A helical minibinder against an OmpA family protein

A lone tryptophan sits in the binding site of this OmpA family protein from Xanthomonadaceae, on a helix next to a loop rich in small and nonpolar residues. The binder set against it has 64 residues. Every structure and binding effect described here is computed rather than measured.

Target sequence: MQAGADSKATLYFEVGSAALPADFETALSGVYHRMQRDPALKARVSGFHDRSGDPAANAELAKQRASVVHDWLIAQGIAAERVSMDKPAETTGDGNANDARRVEVLVE

Starting binder: MSEEFRKALEEFEKKIKEGGLSALELVNAAQELSEKFGEEYEKYKDYILSLMRKYREIRKKLNQ

This is the structural model for those sequences.
Amino acid sequence: MQAGADSKATLYFEVGSAALPADFETALSGVYHRMQRDPALKARVSGFHDRSGDPAANAELAKQRASVVHDWLIAQGIAAERVSMDKPAETTGDGNANDARRVEVLVE
Amino acid sequence: MSEEFRKALEEFEKKIKEGGLSALELVNAAQELSEKFGEEYEKYKDYILSLMRKYREIRKKLNQ
């Protein structure tokens, strides 16, 4: 079973920033190419935030991060109905704050 | 359309027309429009995304 870049992409963000990371094109390339090859596939874009600070501001920032990724995929030619955004989520797991500031794109 | 948004959108169009932006700079500029103007950005989003798509096609030509 092949897993990894073709089914899921993860982008990490700086504290307080919705700006795409410098490696974003490379990080998204696998998901993008798979979606172009198979038009039945959809992408779900999820933004995450860490537990520190104001929850409402964190949720808004996570939404902005996901929106930038969502908009980029559509600008590259993926039909808008194929790309959805989940509600912002607080991270789960071991609580590493640097790993919490991310956007995940899941092909399903 | 507000005057402030019109001016910001015209600047965005100009940057695309002039070229020289990286993909990262382009999407960050679009994000700034979204953050600052909200509903107006969403109203004109299809047009804004079409400009970003045109920029991408120009870059493809230069790489071939």
């Amino acid at each position: 079973m092949q897993a990894g870049a073709d089914s899921k992409a993860t982008l990490y963000f700086e504290v307080g920033s919705a700006a795409l990371p410098a490696d974003f094109e490379t990080a998204l390339s696998g998901v993008y190419h798979r979606m172009q090859r198979d038009p039945a596939l959809k992408a779900r874009v999820s933004g995450f935030h860490d537990r520190s600070g104001d929850p409402a501001a964190n949720a808004e920032l996570a939404k902005q991060r996901a929106s930038v990724v969502h908009d980029w995929l559509i600008a590259q030619g993926i039909a808008a109905e194929r790309v959805s955004m989940d509600k912002p989520a607080e991270t789960t797991g071991d609580g590493n704050a640097n790993d919490a500031r991310r956007v995940e794109v899941l092909v399903e | 359309m507000s005057e402030e948004f019109r001016k910001a959108l015209e600047e965005f169009e100009k940057k695309i027309k002039e070229g020289g932006l990286s993909a990262l700079e382009l999407v960050n500029a679009a994000q700034e429009l979204s953050e600052k103007f909200g509903e107006e950005y969403e109203k004109y989003k299809d047009y804004i995304l079409s400009l970003m798509r045109k920029y991408r096609e120009i870059r493809k030509k230069l790489n071939q």

The binder's second helix lies against target Leu20, Phe24 and Trp72, while its third meets the stretch from Asp71 to Gln76. Each design makes one change to the incumbent, the best design so far.

Leu49Phe enlarges a third-helix leucine that rests against target Asp71 and Ile74. The change is predicted to weaken binding. No reliable bound arrangement emerges, perhaps because a rigid ring cannot fit the space that leucine fills.

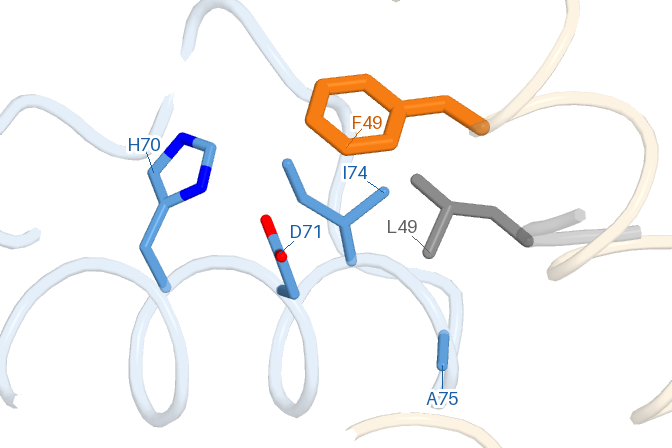
Leu49Phe, with the old side chain gray, the new one orange, and target His70, Asp71, Ile74 and Ala75 blue. Dashes in these pictures mark polar contacts in a single prediction; the text follows the consensus of the predictions, so the two can differ.

Glu35Arg reverses the charge of a second-helix residue lying against target Gln64. For this variant, predicted binding stays about the same, and the incumbent stands. The arginine finds no steady partner and the binder shifts, parting its Val27 from target Leu20 and breaking the salt bridge from its Lys45 to target Asp71, apparently at little cost.

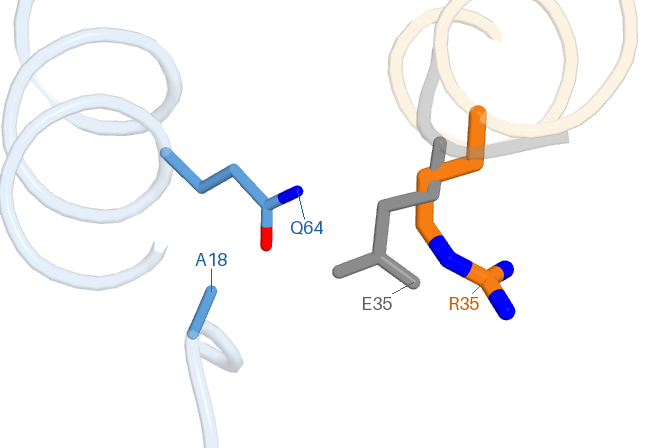
Glu35Arg beside target Ala18 and Gln64.

Val27Tyr replaces the second-helix valine nestled among target Leu20, Phe24 and Trp72. With tyrosine in place, the modelled binder engages the target less well than the incumbent does. It cannot be placed with confidence, which suggests that this hydrophobic patch has no room for a large ring with a polar tip.

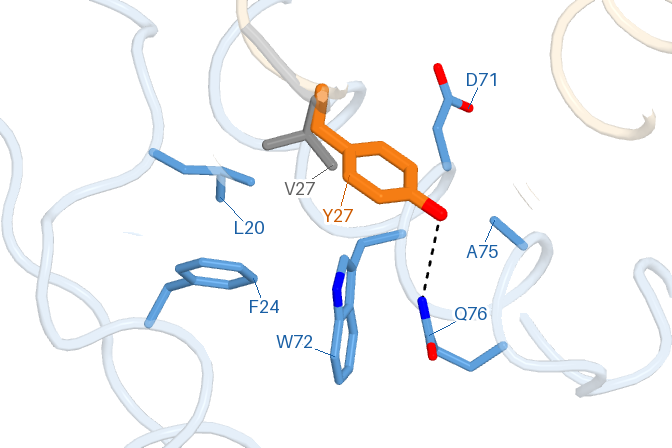
Val27Tyr with target Leu20, Phe24, Asp71, Trp72, Ala75 and Gln76.

Glu35Met swaps the glutamate against target Gln64 for a flexible, uncharged side chain. This leaves computed binding essentially unchanged and is not kept. Methionine only grazes Gln64, probably burying too little surface to matter.

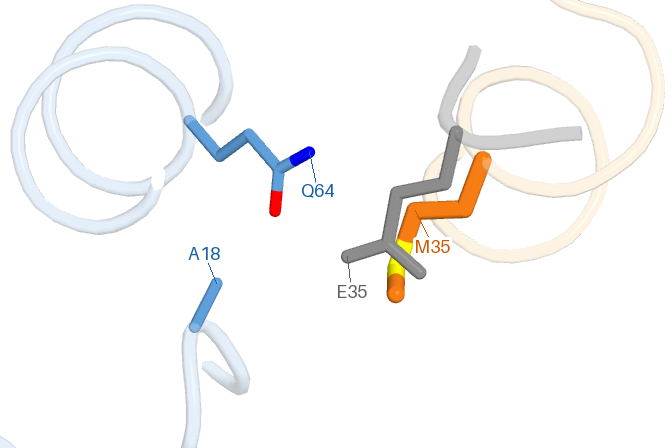
Glu35Met beside target Ala18 and Gln64.

Leu24Gly removes a second-helix side chain that touches target Leu20, Ala22 and Phe24. Binding is expected to deteriorate for this variant, and no convincing complex forms. Glycine gives up the nonpolar packing and tends to loosen a helix, and either could explain the loss.

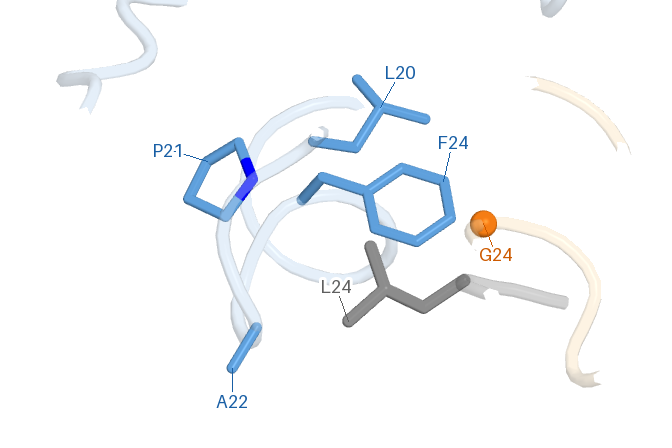
Leu24Gly with target Leu20, Pro21, Ala22 and Phe24.

Asn28Trp alters a second-helix residue that leans on target Ala19 and hydrogen bonds to the backbone of Leu20. With tryptophan there, predicted engagement is worse than the incumbent's. The binder's position becomes uncertain, plausibly because the bulky indole cannot reproduce a small amide's close approach to the loop backbone.

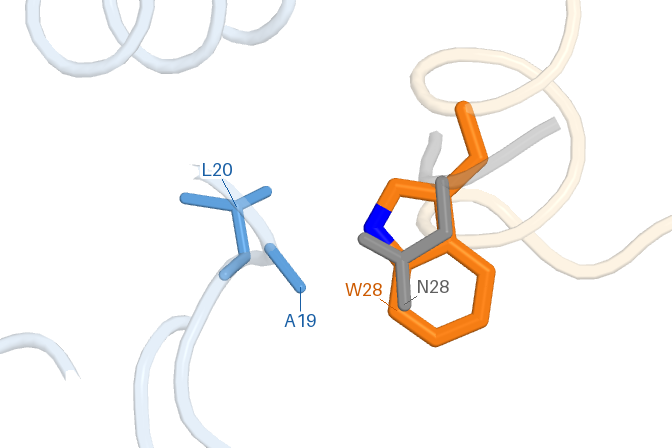
Asn28Trp beside target Ala19 and Leu20.

Glu35Lys puts an amine where the glutamate meets target Gln64. It leaves modelled binding about where it was and is set aside. Lysine makes no lasting contact, and since acidic, basic and neutral residues fare alike, charge here seems unimportant in the starting binder.

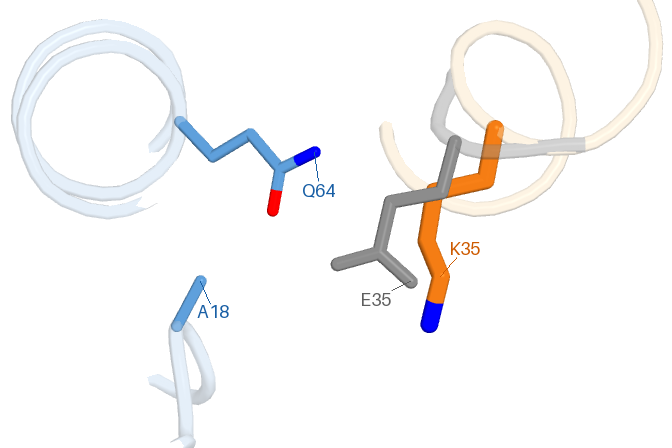
Glu35Lys beside target Ala18 and Gln64.

Arg56Gly removes a third-helix side chain that lies along target Gln76 and hydrogen bonds to it. For this variant, binding is predicted to persist much as before, so the arginine stays. The binder shifts, letting Gly56 form a backbone-to-backbone hydrogen bond with target Ala75. Binder Met52 also reaches target Asp71, while Lys45 loses its salt bridge there. The gains may simply offset the losses.

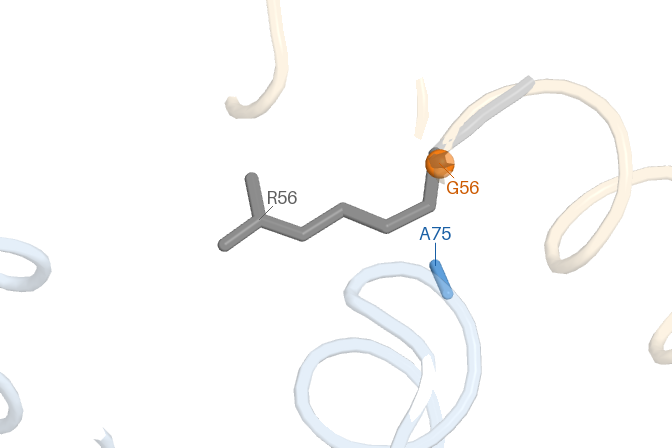
Arg56Gly near target Ala75, with the old binder laid onto the new pose.

Gln31Leu makes a second-helix position nonpolar where glutamine touches target Val68. With leucine in place, the target is predicted to be engaged better, and this design becomes the incumbent. Leu31 contacts target Ala18, Ala19 and Gln64, and binder Ala23 now meets target Phe24. Leucine probably suits the gap between the target's loop and helix because it buries hydrocarbon without the cost of stripping water from an amide.

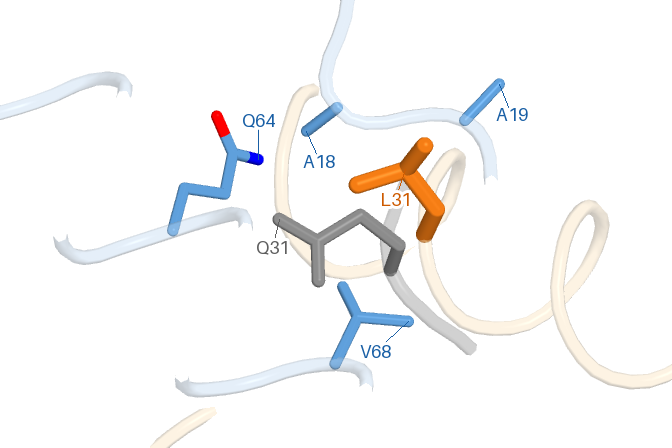
Gln31Leu with target Ala18, Ala19, Gln64 and Val68.

Glu35Asp, made with Leu31 carried forward, shortens a glutamate that now only brushes target Gln64. The change weakens predicted binding. Aspartate brushes Gln64 too, so the contacts offer no explanation, although its poorer helix propensity might.

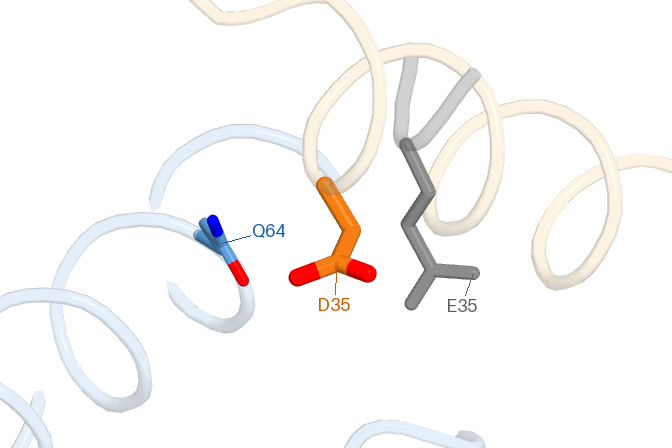
Glu35Asp beside target Gln64.

Arg56Pro replaces an arginine that, in this incumbent, rests on target Gln76 and hydrogen bonds to its backbone and to target Tyr32. Computed binding deteriorates sharply for this variant, with no dependable placement on the target. Glycine was tolerated here in the starting binder, so proline's disruption of the third helix is a likelier cause than the missing arginine alone.

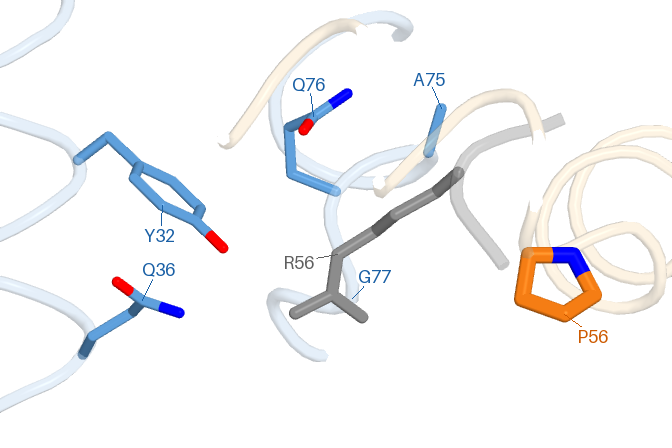
Arg56Pro with target Tyr32, Gln36, Ala75, Gln76 and Gly77.

Glu35Met is now made alongside Leu31, replacing the glutamate that skims target Gln64. With it in place, the modelled binder engages the target worse than the incumbent. Methionine does settle against target Ala18 and Gln64, but binder Ala23 loses a contact with target Trp72. A gain at one end of the helix may be paid for at the other.

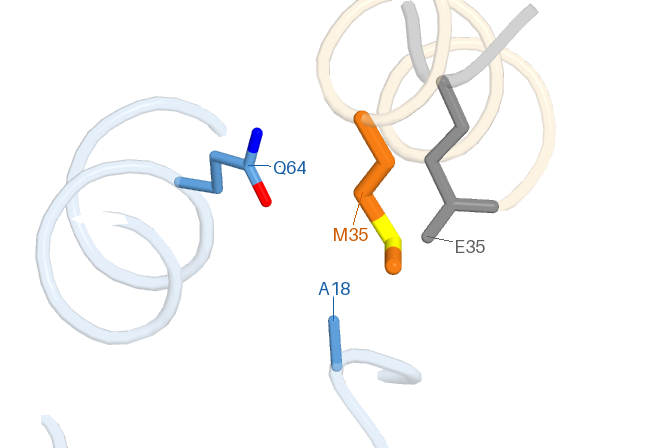
Glu35Met in the Leu31 binder, beside target Ala18 and Gln64.

Leu26Met lengthens a second-helix residue at the very edge of target Trp72. It is predicted to weaken binding. The methionine just reaches target Ala75, and the binder moves: its Ala23 leaves target Phe24, Glu25 and Trp72 for Ala75 and Gln76, and its Val27 picks up target Val68. Drawing Ala23 away from the aromatic rings looks like a poor exchange.

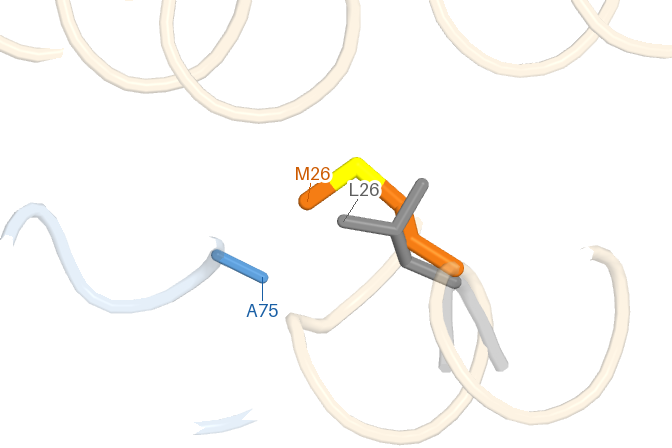
Leu26Met near target Ala75, with the old binder laid onto the new pose.

Leu49Glu introduces a carboxylate where leucine lies against target Asp71. For this variant, expected binding falls steeply, and no well-defined complex appears. Repulsion from Asp71 is a reasonable inference. Taken with the phenylalanine result, the position seems to need both moderate size and nonpolar character.

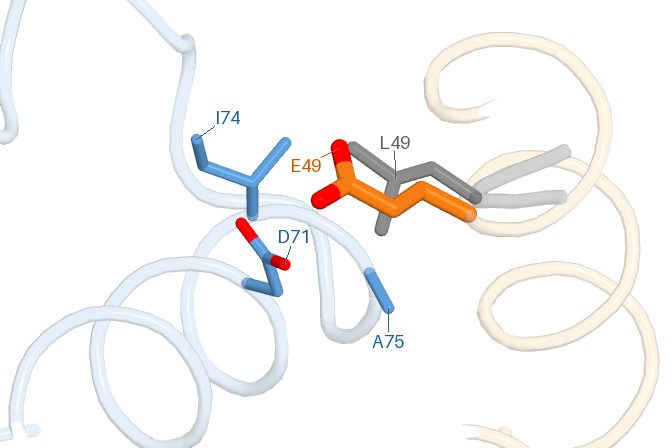
Leu49Glu laid onto the earlier design's pose, with target Asp71, Ile74 and Ala75.

Tyr55His changes a third-helix residue that has no consistent contact with the target. With histidine in place, predicted engagement is better, and the design carrying Gln31Leu + Tyr55His becomes the incumbent. Histidine has no steady partner on the target either, so the contacts do not explain the gain. An indirect effect on how the binder's helices sit is possible.

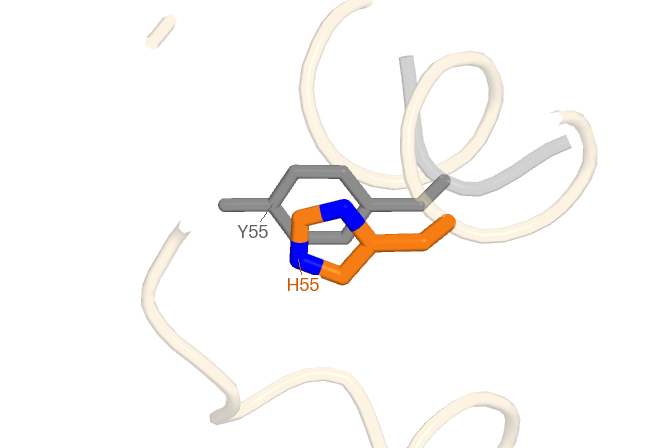
Tyr55His, with no target residue close enough to be drawn.

Met52Leu puts a branched side chain in place of the third-helix methionine spanning target Asp71, Trp72 and Ala75. It greatly weakens computed binding, leaving no trustworthy bound position. Both residues are hydrophobic, so shape is the likely issue: methionine's longer, flexible chain can follow a surface that leucine may not reach or fit.

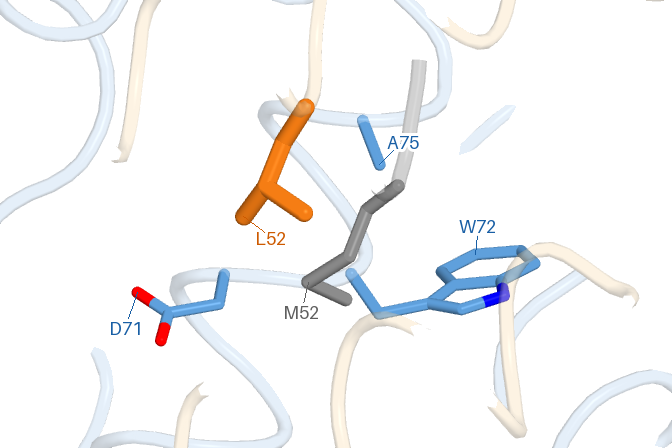
Met52Leu with target Asp71, Trp72 and Ala75.

Lys45Ile replaces the third-helix lysine that both touches target Asp71 and forms a salt bridge with it. Predicted binding holds roughly steady for this variant, and the incumbent keeps its lysine. Isoleucine still lies against Asp71, suggesting that the charge pair adds little, as is common for salt bridges exposed to water.

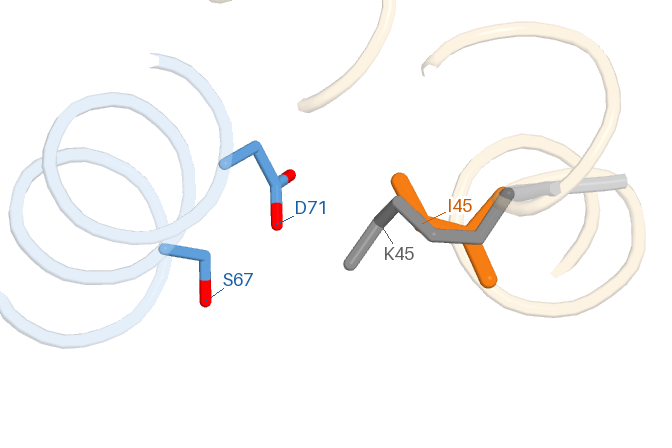
Lys45Ile beside target Ser67 and Asp71.

Leu31Gln restores the original glutamine where leucine now contacts target Ala18, Leu20, Gln64, Arg65 and Val68. With glutamine back, the modelled binder engages the target far worse than the incumbent. Gln31 keeps only Ala18 and Val68, binder Glu42 loses a hydrogen bond to target Ser67, and binder Met52 comes away from target Asp71. The reversal supports the idea that nonpolar packing here helps seat both helices.

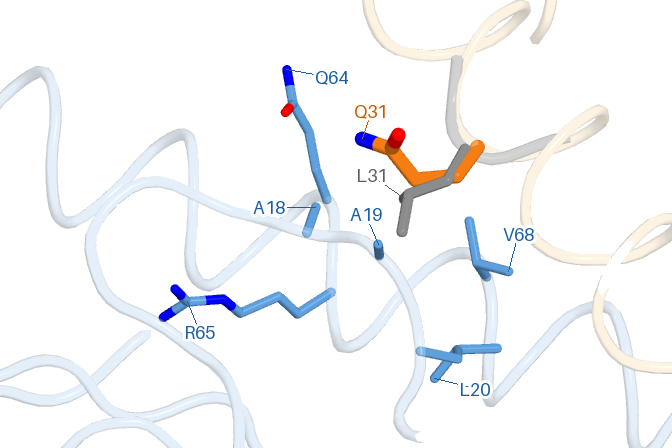
Leu31Gln with target Ala18, Ala19, Leu20, Gln64, Arg65 and Val68.

Glu35Met is made with both Leu31 and His55 present, where the glutamate again hardly reaches target Gln64. The change strengthens predicted binding and is kept. Methionine lies against target Ala18 and Leu61, plausibly extending the nonpolar contact around binder Leu31. It did not engage Leu61 in the earlier designs, which may be why the same change was first neutral and then unfavorable.

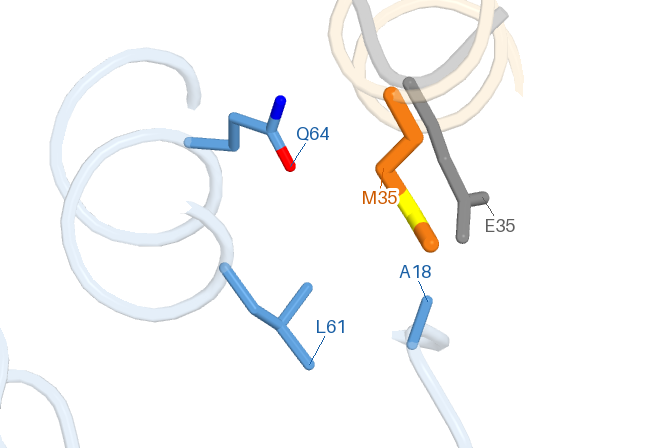
Glu35Met in the binder carrying Leu31 and His55, with target Ala18, Leu61 and Gln64.

The best design overall is therefore Gln31Leu + Glu35Met + Tyr55His. It is predicted to bind far better than the starting binder, and its interface is modelled with confidence.

Final binder: MSEEFRKALEEFEKKIKEGGLSALELVNAALELSMKFGEEYEKYKDYILSLMRKHREIRKKLNQ

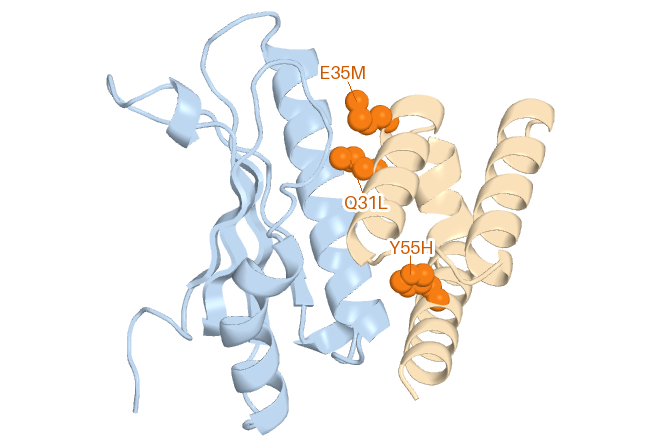
The whole final complex, with the target pale blue, the binder pale orange, and the side chains from Gln31Leu, Glu35Met and Tyr55His as orange spheres.

Against this target, the predictions favor a closely fitted aliphatic face on the binder's second helix. Binder Leu24 and Val27 cover the patch formed by target Leu20, Phe24 and Trp72, flanked by binder Ala23 and Leu26, while Asn28 offers a small amide to the target's loop backbone. Leucine at binder position 31 bridges that loop and the helix bearing target Gln64 and Val68, a preference seen in both directions. Methionine at 35 is favored only in the setting where it reaches target Leu61, and histidine at 55 is favored for reasons the interface does not reveal.

On the third helix, the predictions favor leucine at 49 and flexible methionine at 52, lying over the target surface from Asp71 to Ala75. The polar contacts of binder Lys45 and Arg56 appear more negotiable. The changes to avoid, as modelled, are large aromatic rings at binder positions 27, 28 and 49, glycine at 24, methionine at 26, aspartate at 35, leucine at 52, an acid at 49 facing target Asp71, and proline within the helix at 56.